Design review: a minibinder against a bacterial DUF3737 family protein

A loop phenylalanine, lying beside a run of hydrophobic strand residues, marks the binding site on this bacterial DUF3737 family protein. The designs below form a ranked series of variants of a 77-residue minibinder. All structures and binding effects are computed, and nothing has been measured.

Target sequence: MLRSSHLTFNYVNLIGKYSFQYIEDSVFSSCVFDTKDAFWHAKNIIIKDSVLKGEYLAWYCENVTFDNCTIIGTQPLCYCKKLKLMNCRMIDCDLSFEKSEVEATITSSVTSIKNPYKGTITVKEVDELIMDDEHAKGVVIAG

Starting binder sequence: GAVFRETLDSDEVEQTSVLVPNPGSPTYTLVIKQRIKGEDEVDTHILTVATVAMARKLVRFLYGQRKAIARRRRAER

A model of the two together, with the target as the first chain:
């Protein structure tokens, strides 16, 4: 059976908790989320031109891309694989990317980045870089 | 008044959904409340959407997603 779906969600503003956990094969564009624990276990997702506020964003994701997004809140984007950020802002984001495999271009400062496992994070500035896990091979380039 | 009100009820999840127009705006407010059977917590989603079609899509999607979560939790027990 051929998998047919590419679900698209445009101009959705959402306040809630646990939103879109386990979502697969979807695109979000021009959305505003104010949630807790949103997008946990998401797979094959593209989020574009959106604002995502709330703690613990998008843990345990695989193949998720944020394009031109603003991310706000503590401990985002941890435990991910094939995570990609293009032209994103991260506001009040501390302890970011913990144990994630990520390629990121961030045009803002980031409060702190902790132990990225793989990939390159290019950021305007990071206030604190925590690299205290021997398995953390991610590279952070500031400037 | 409400454009629609719907209750979806399965062995795993109870969901209520209400869509109302926003006064003075070409948008709608969609309120979805979900409870996994056997758990006390009610998850509330409050959404602003531009069309009834998008609201119906979200109702179906979020219901299916919550059922999948409930089944996964039961399998882990």
């Amino acid at each position: 059976m051929l998998r047919s779906s590419h679900l698209t969600f445009n101009y959705v503003n959402l306040i809630g908790k646990y939103s879109f956990q386990y979502i697969e094969d979807s695109v979000f564009s021009s959305c505003v989320f104010d949630t807790k624990d949103a997008f946990w276990h998401a797979k094959n997702i593209i989020i574009k031109d959106s604002v995502l506020k709330g703690e613990y964003l998008a843990w345990y994701c695989e193949n998720v891309t944020f394009d031109n997004c603003t991310i706000i809140g503590t401990q985002p984007l941890c435990y991910c694989k094939k995570l990609k950020l293009m032209n994103c802002r991260m506001i009040d984001c501390d302890l970011s990317f913990e144990k994630s495999e990520v390629e990121a271009t961030i045009t803002s400062s980031v409060t702190s980045i902790k132990n990225p496992y793989k990939g390159t994070i290019t950021v305007k500035e990071v206030d604190e870089l925590i690299m205290d896990d021997e398995h953390a091979k991610g590279v952070v380039i500031a400037g | 008044g409400a454009v629609f009100r719907e209750t979806l009820d399965s062995d795993e999840v109870e969901q209520t959904s209400v869509l109302v127009p926003n006064p003075g705006s070409p948008t709608y407010t969609l309120v979805i409340k979900q409870r996994i059977k056997g758990e006390d917590e009610v998850d509330t989603h409050i959404l602003t959407v531009a069309t009834v079609a998008m609201a119906r899509k979200l109702v179906r999607f979020l219901y299916g997603q919550r059922k999948a979560i409930a089944r996964r939790r039961r399998a882990e027990r």

In the starting design, the binder's helix sets Leu58, Phe61, Leu62 and Gln65 around that phenylalanine, target Phe20, and stretches from target Phe9 to Tyr22. The binder's fourth strand pairs with the target backbone at Asn13 and Ile15, and binder Glu41 forms a salt bridge with target Lys17. Each design is made from the current lead, the best so far, and is compared with it.

Val49Ala makes the starting design less likely to bind, by the model. Binder Val49 sits on the fourth strand and only grazes target Tyr11 and Val12. The alanine variant cannot be placed reliably, so its contacts are unknown. Valine favors strand structure more than alanine does, and it may help hold this segment in shape.

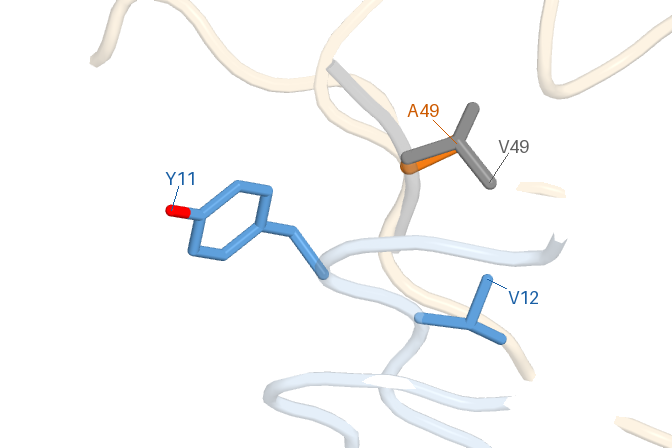
Binder edit Val49Ala near target Tyr11 and Val12, with the old side chain in gray, the new one in orange and target residues in blue. Dashes in these pictures mark polar contacts in a single prediction; the text counts only contacts that most of the models share.

Arg66Ala leaves predicted affinity about where it was. The arginine, on the binder's helix, has only marginal contact with target Lys17 and Tyr18, which may be why it seems dispensable. The variant's position on the target is uncertain, so that reading is tentative. The starting design remains the current lead.

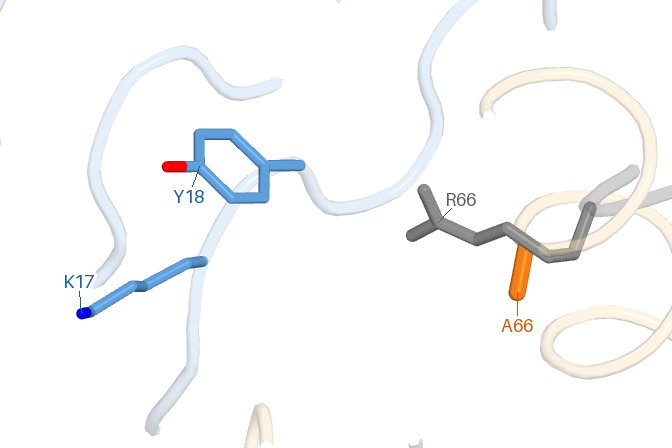
Binder edit Arg66Ala beside target Lys17 and Tyr18.

The predicted effect of Lys57Ser is neutral. From the helix, binder Lys57 hydrogen-bonds to the backbone of target Thr8 and lies against Phe9, whereas the short serine keeps no lasting contact. The lysine's interactions apparently add little, and the edit is not kept.

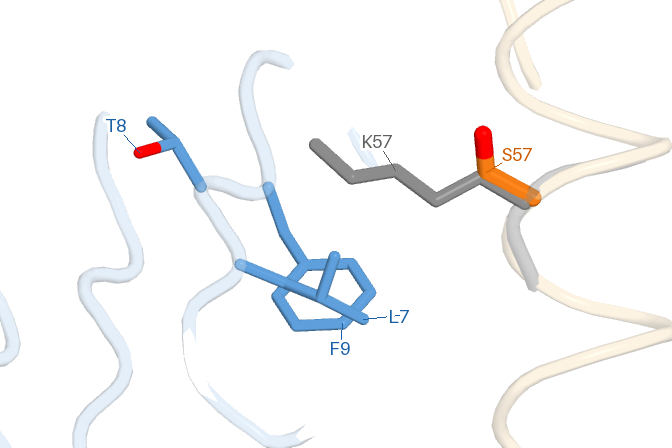
Binder edit Lys57Ser with target Leu7, Thr8 and Phe9.

With Leu47Ile, predicted affinity rises. Both side chains rest against target Leu14 from the fourth strand, and binder His45 actually loses its hydrogen bond and packing with target Ser19, so the contacts do not explain the gain. Isoleucine branches at its beta carbon and suits strands, so it may steady the pairing while preserving the hydrophobic contact. This design becomes the current lead.

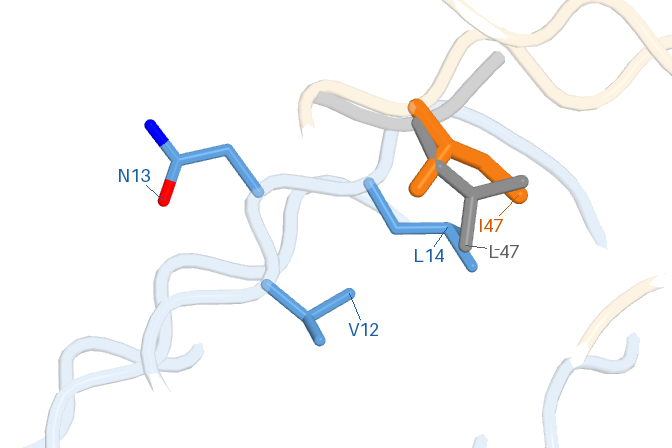
Binder edit Leu47Ile opposite target Val12, Asn13 and Leu14.

The Thr48Phe design is expected to be a weaker binder. Binder Thr48 joins the two strands through a backbone hydrogen bond with target Asn13, and with phenylalanine there is no dependable model of the complex. A backbone bond needs no particular side chain, but replacing a small, beta-branched residue with a bulky ring could disturb the pairing. Threonine stays.

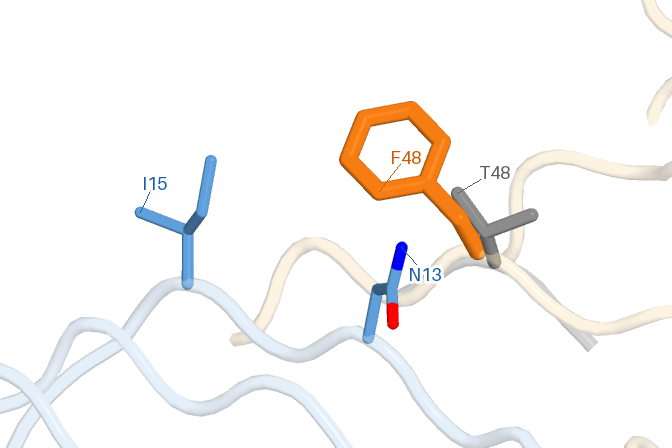
Binder edit Thr48Phe near target Asn13 and Ile15.

Phe61Val makes the design far more likely to bind, by the model. In the current lead, this helix phenylalanine touches target Leu7, Phe20 and Ile23, while valine nestles against Phe9 and Phe20. Along the strand, binder Asp43 gains a salt bridge with target Lys17 and binder His45 meets target Leu14 and Gly16, although binder Gln65 loses a hydrogen bond to the backbone of target Tyr18. A plausible reading is that this aromatic patch accommodates a compact hydrophobic group better than another ring, letting the rest of the binder settle. The edit is carried forward.

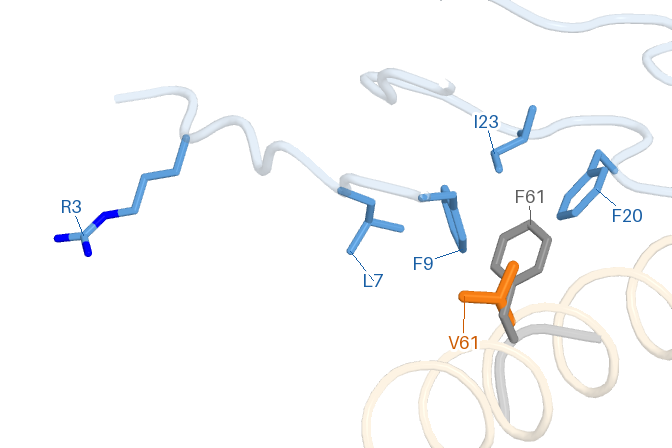
Binder edit Phe61Val among target Leu7, Phe9, Phe20 and Ile23.

His45Asp has essentially no predicted effect. In the current lead, this strand histidine contacts target Leu14 and Gly16 and again hydrogen-bonds to Ser19. Aspartate only skims that stretch, and the salt bridge from binder Asp43 to target Lys17 disappears. These interactions seem to matter little, and the current lead is unchanged.

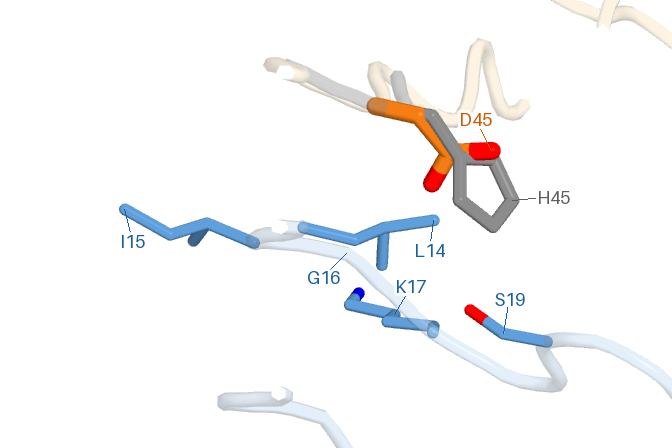
Binder edit His45Asp over target Leu14, Gly16, Lys17 and Ser19.

With Ile47Phe + Arg72Ile, predicted affinity falls. On the strand, phenylalanine reaches beyond target Leu14 to Val12 and Phe20, and binder Val49 also gains contact with target Val12. On the helix, isoleucine still touches target Tyr22 but cannot make the arginine's hydrogen bond to it. Binder Asp43 loses its salt bridge, and binder His45 its packing with target Leu14 and Gly16. The ring may displace the strand, or the lost hydrogen bond may matter, but the two edits cannot be judged separately. Neither is kept.

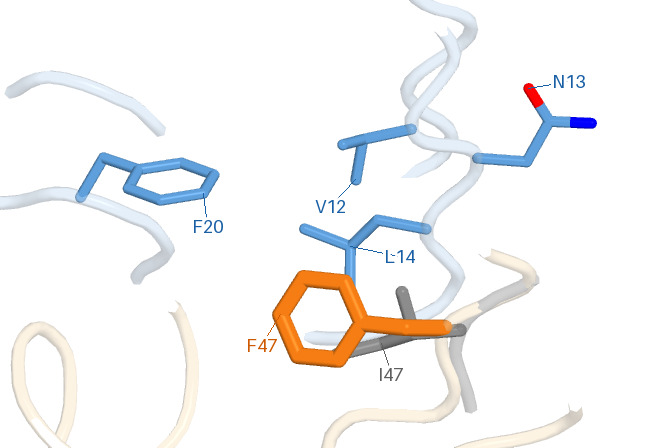
Binder edit Ile47Phe with target Val12, Asn13, Leu14 and Phe20.

The predicted effect of Leu62Val is strongly negative. Binder Leu62 extends from the helix to target Phe20, whereas valine has no stable contact with the target. Binder His45 also loses its hold on target Leu14, Gly16 and Ser19. Valine is probably too short here, and the loss seems to spread to the strand, even though the same residue suits the neighboring position 61. Leucine is retained.

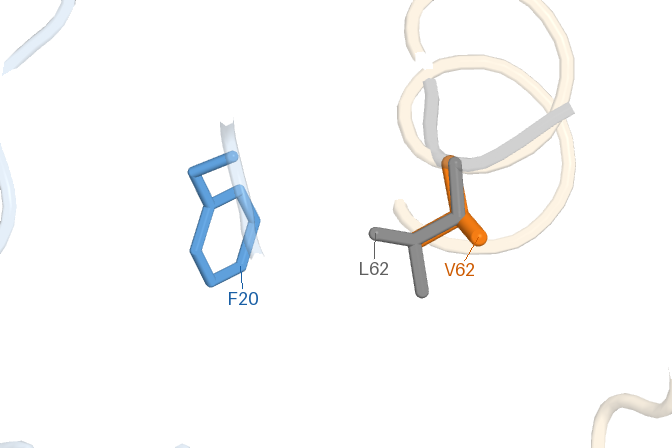
Binder edit Leu62Val beside target Phe20.

The His45Phe design is about as likely to bind as the current lead, by the model. The new ring lies across target Leu14, Gly16, Lys17 and Ser19, without the histidine's hydrogen bond to Ser19. Binder Gln65 gains contact with target Gln21, while binder Asp43 loses its salt bridge. Wider coverage of this surface brings no evident benefit, so histidine stays.

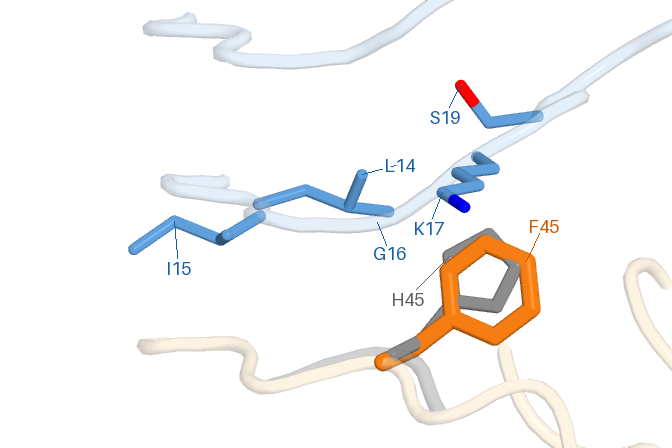
Binder edit His45Phe over target Leu14, Gly16, Lys17 and Ser19.

With His45Asn + Lys57Leu, predicted affinity holds steady. Asparagine only brushes the target around Leu14 and Ser19, and the salt bridge from binder Asp43 is again absent. Leucine preserves the lysine's contact with target Phe9 but not its hydrogen bond to the Thr8 backbone. The result agrees with the single edits in suggesting that both positions are tolerant, and the pair is set aside.

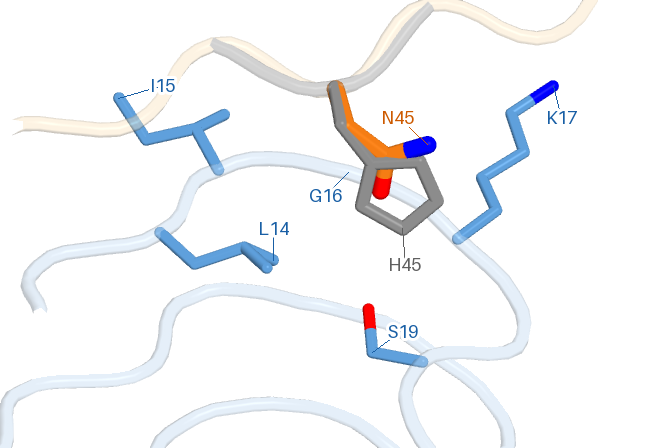
Binder edit His45Asn over target Leu14, Gly16, Lys17 and Ser19.

The Ala50Arg + Gln65Ser design is expected to be a stronger binder. In the loop after the fourth strand, alanine hardly reaches target Tyr11, while the long arginine lies against it. On the helix, glutamine touches target Phe20 and Ile23 and hydrogen-bonds to the Phe20 backbone; serine stays against Phe20 and bonds to the Gln21 backbone instead. Binder His45, Val61 and Ala68 gain packing with target Ser19, Ile23 and Tyr22, respectively. Arginine often pairs well with aromatic rings, and serine may let the helix draw closer, but neither edit is tested alone. Both enter the current lead.

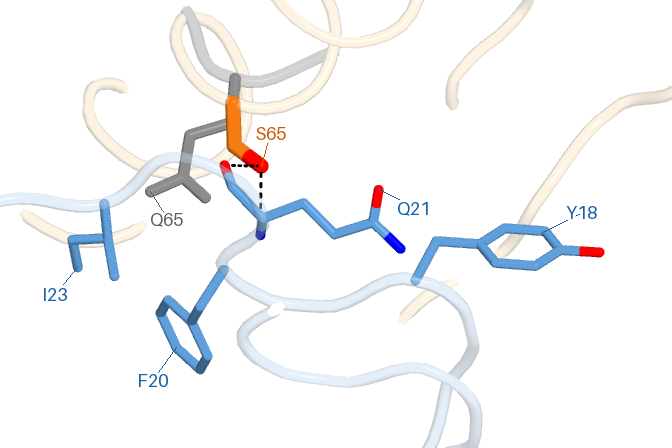
Binder edit Gln65Ser among target Tyr18, Phe20, Gln21 and Ile23.

For Glu41Gly + Ile46Val, the predicted effect is neutral. Glycine removes the salt bridge between the binder's loop and target Lys17, while valine maintains the strand's backbone hydrogen bond with target Ile15. Binder Asp43 also pairs with that lysine, which may make the glutamate redundant. The edits are not adopted.

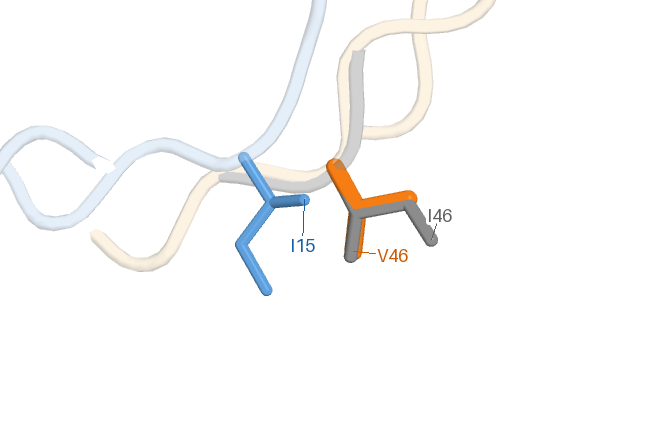
Binder edit Ile46Val opposite target Ile15.

Asp43Ala scarcely moves predicted affinity. Alanine keeps this strand position in contact with target Tyr18 but gives up the salt bridge with Lys17. Binder Glu41 picks up a hydrogen bond and packing with target Tyr18, which may compensate. The current lead keeps its aspartate.

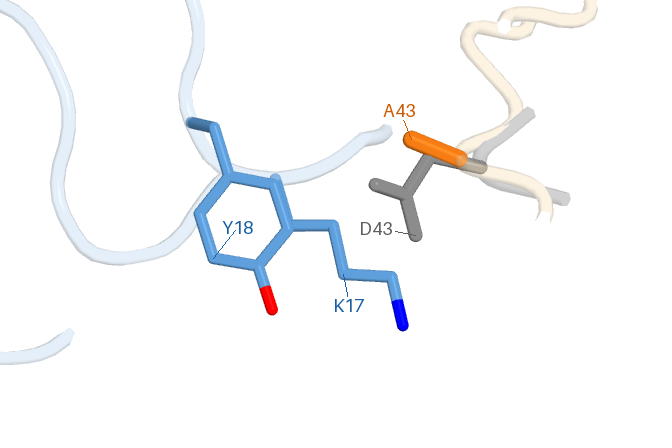
Binder edit Asp43Ala near target Lys17 and Tyr18.

The Ile46Lys design is expected to bind about as well as the current lead. Both residues make the same backbone hydrogen bond with target Ile15. Since even a long, charged side chain is accepted, this strand position appears to work mainly through its backbone. Isoleucine remains.

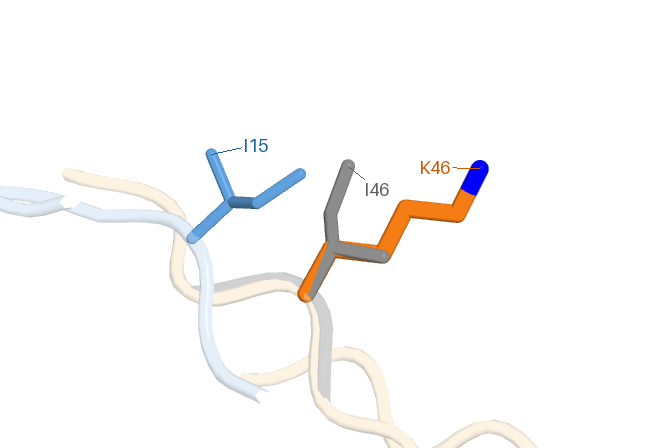
Binder edit Ile46Lys opposite target Ile15.

Ser65Tyr lowers predicted affinity. Tyrosine gives up the serine's contact with target Phe20 and its bond to the Gln21 backbone, reaching instead to Tyr22, Ile23 and the backbone of Glu24. Binder His45, Val61 and Ala68 lose the very contacts they gained when serine arrived, which suggests that a large residue here props the helix away from the target loop. The edit is dropped.

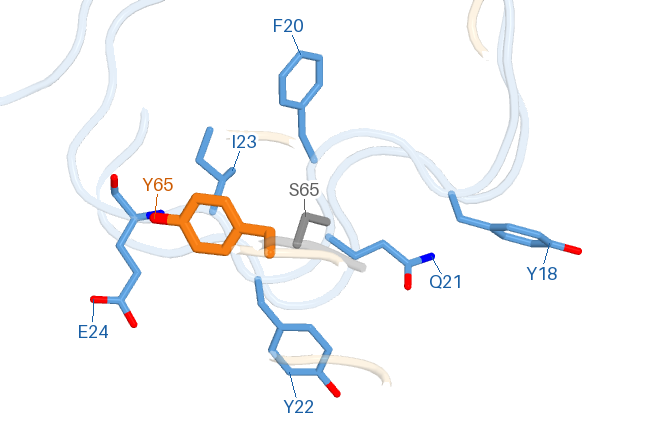
Binder edit Ser65Tyr with target Phe20, Gln21, Tyr22, Ile23 and Glu24.

The best design overall carries Leu47Ile + Ala50Arg + Phe61Val + Gln65Ser. By the model it is far more likely to bind than the start, and its interface is predicted with confidence.

Final binder sequence: GAVFRETLDSDEVEQTSVLVPNPGSPTYTLVIKQRIKGEDEVDTHIITVRTVAMARKLVRVLYGSRKAIARRRRAER

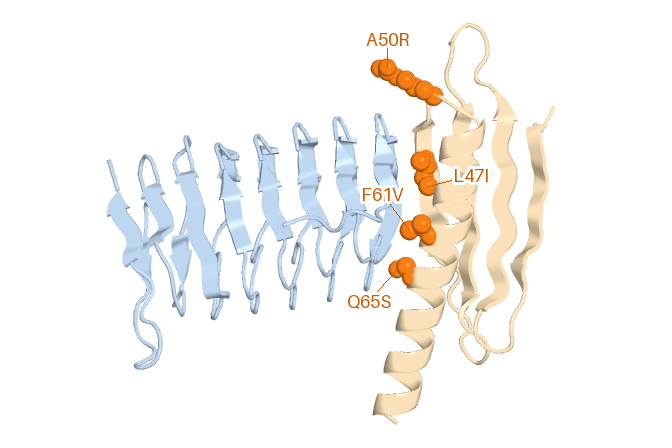
The whole final complex, with the target in pale blue, the binder in pale orange and the side chains that differ from the start as orange spheres.

The predictions favor a binder that pairs a strand with target Asn13 and Ile15 and fits a helix over target Phe9, Val12, Phe20 and Ile23. Side-chain size on that helix has the largest effects: position 61 does best with compact valine, and position 62 with the reach of leucine. Binder Met54 and Leu58 complete the hydrophobic face, though neither is varied. On the strand, the favored residues are the beta-branched Ile47, Thr48 and Val49. A small serine at 65 and an arginine at 50, against target Tyr11, are favored as a pair.

Binder positions 41, 43, 45, 46, 57 and, less certainly, 66 tolerate the edits tried, although the two acidic partners of target Lys17 are never removed together. The predictions argue against shortening the side chains at 49 and 62, against aromatic rings at 48, 61 and 65, and against combining phenylalanine at 47 with isoleucine at 72.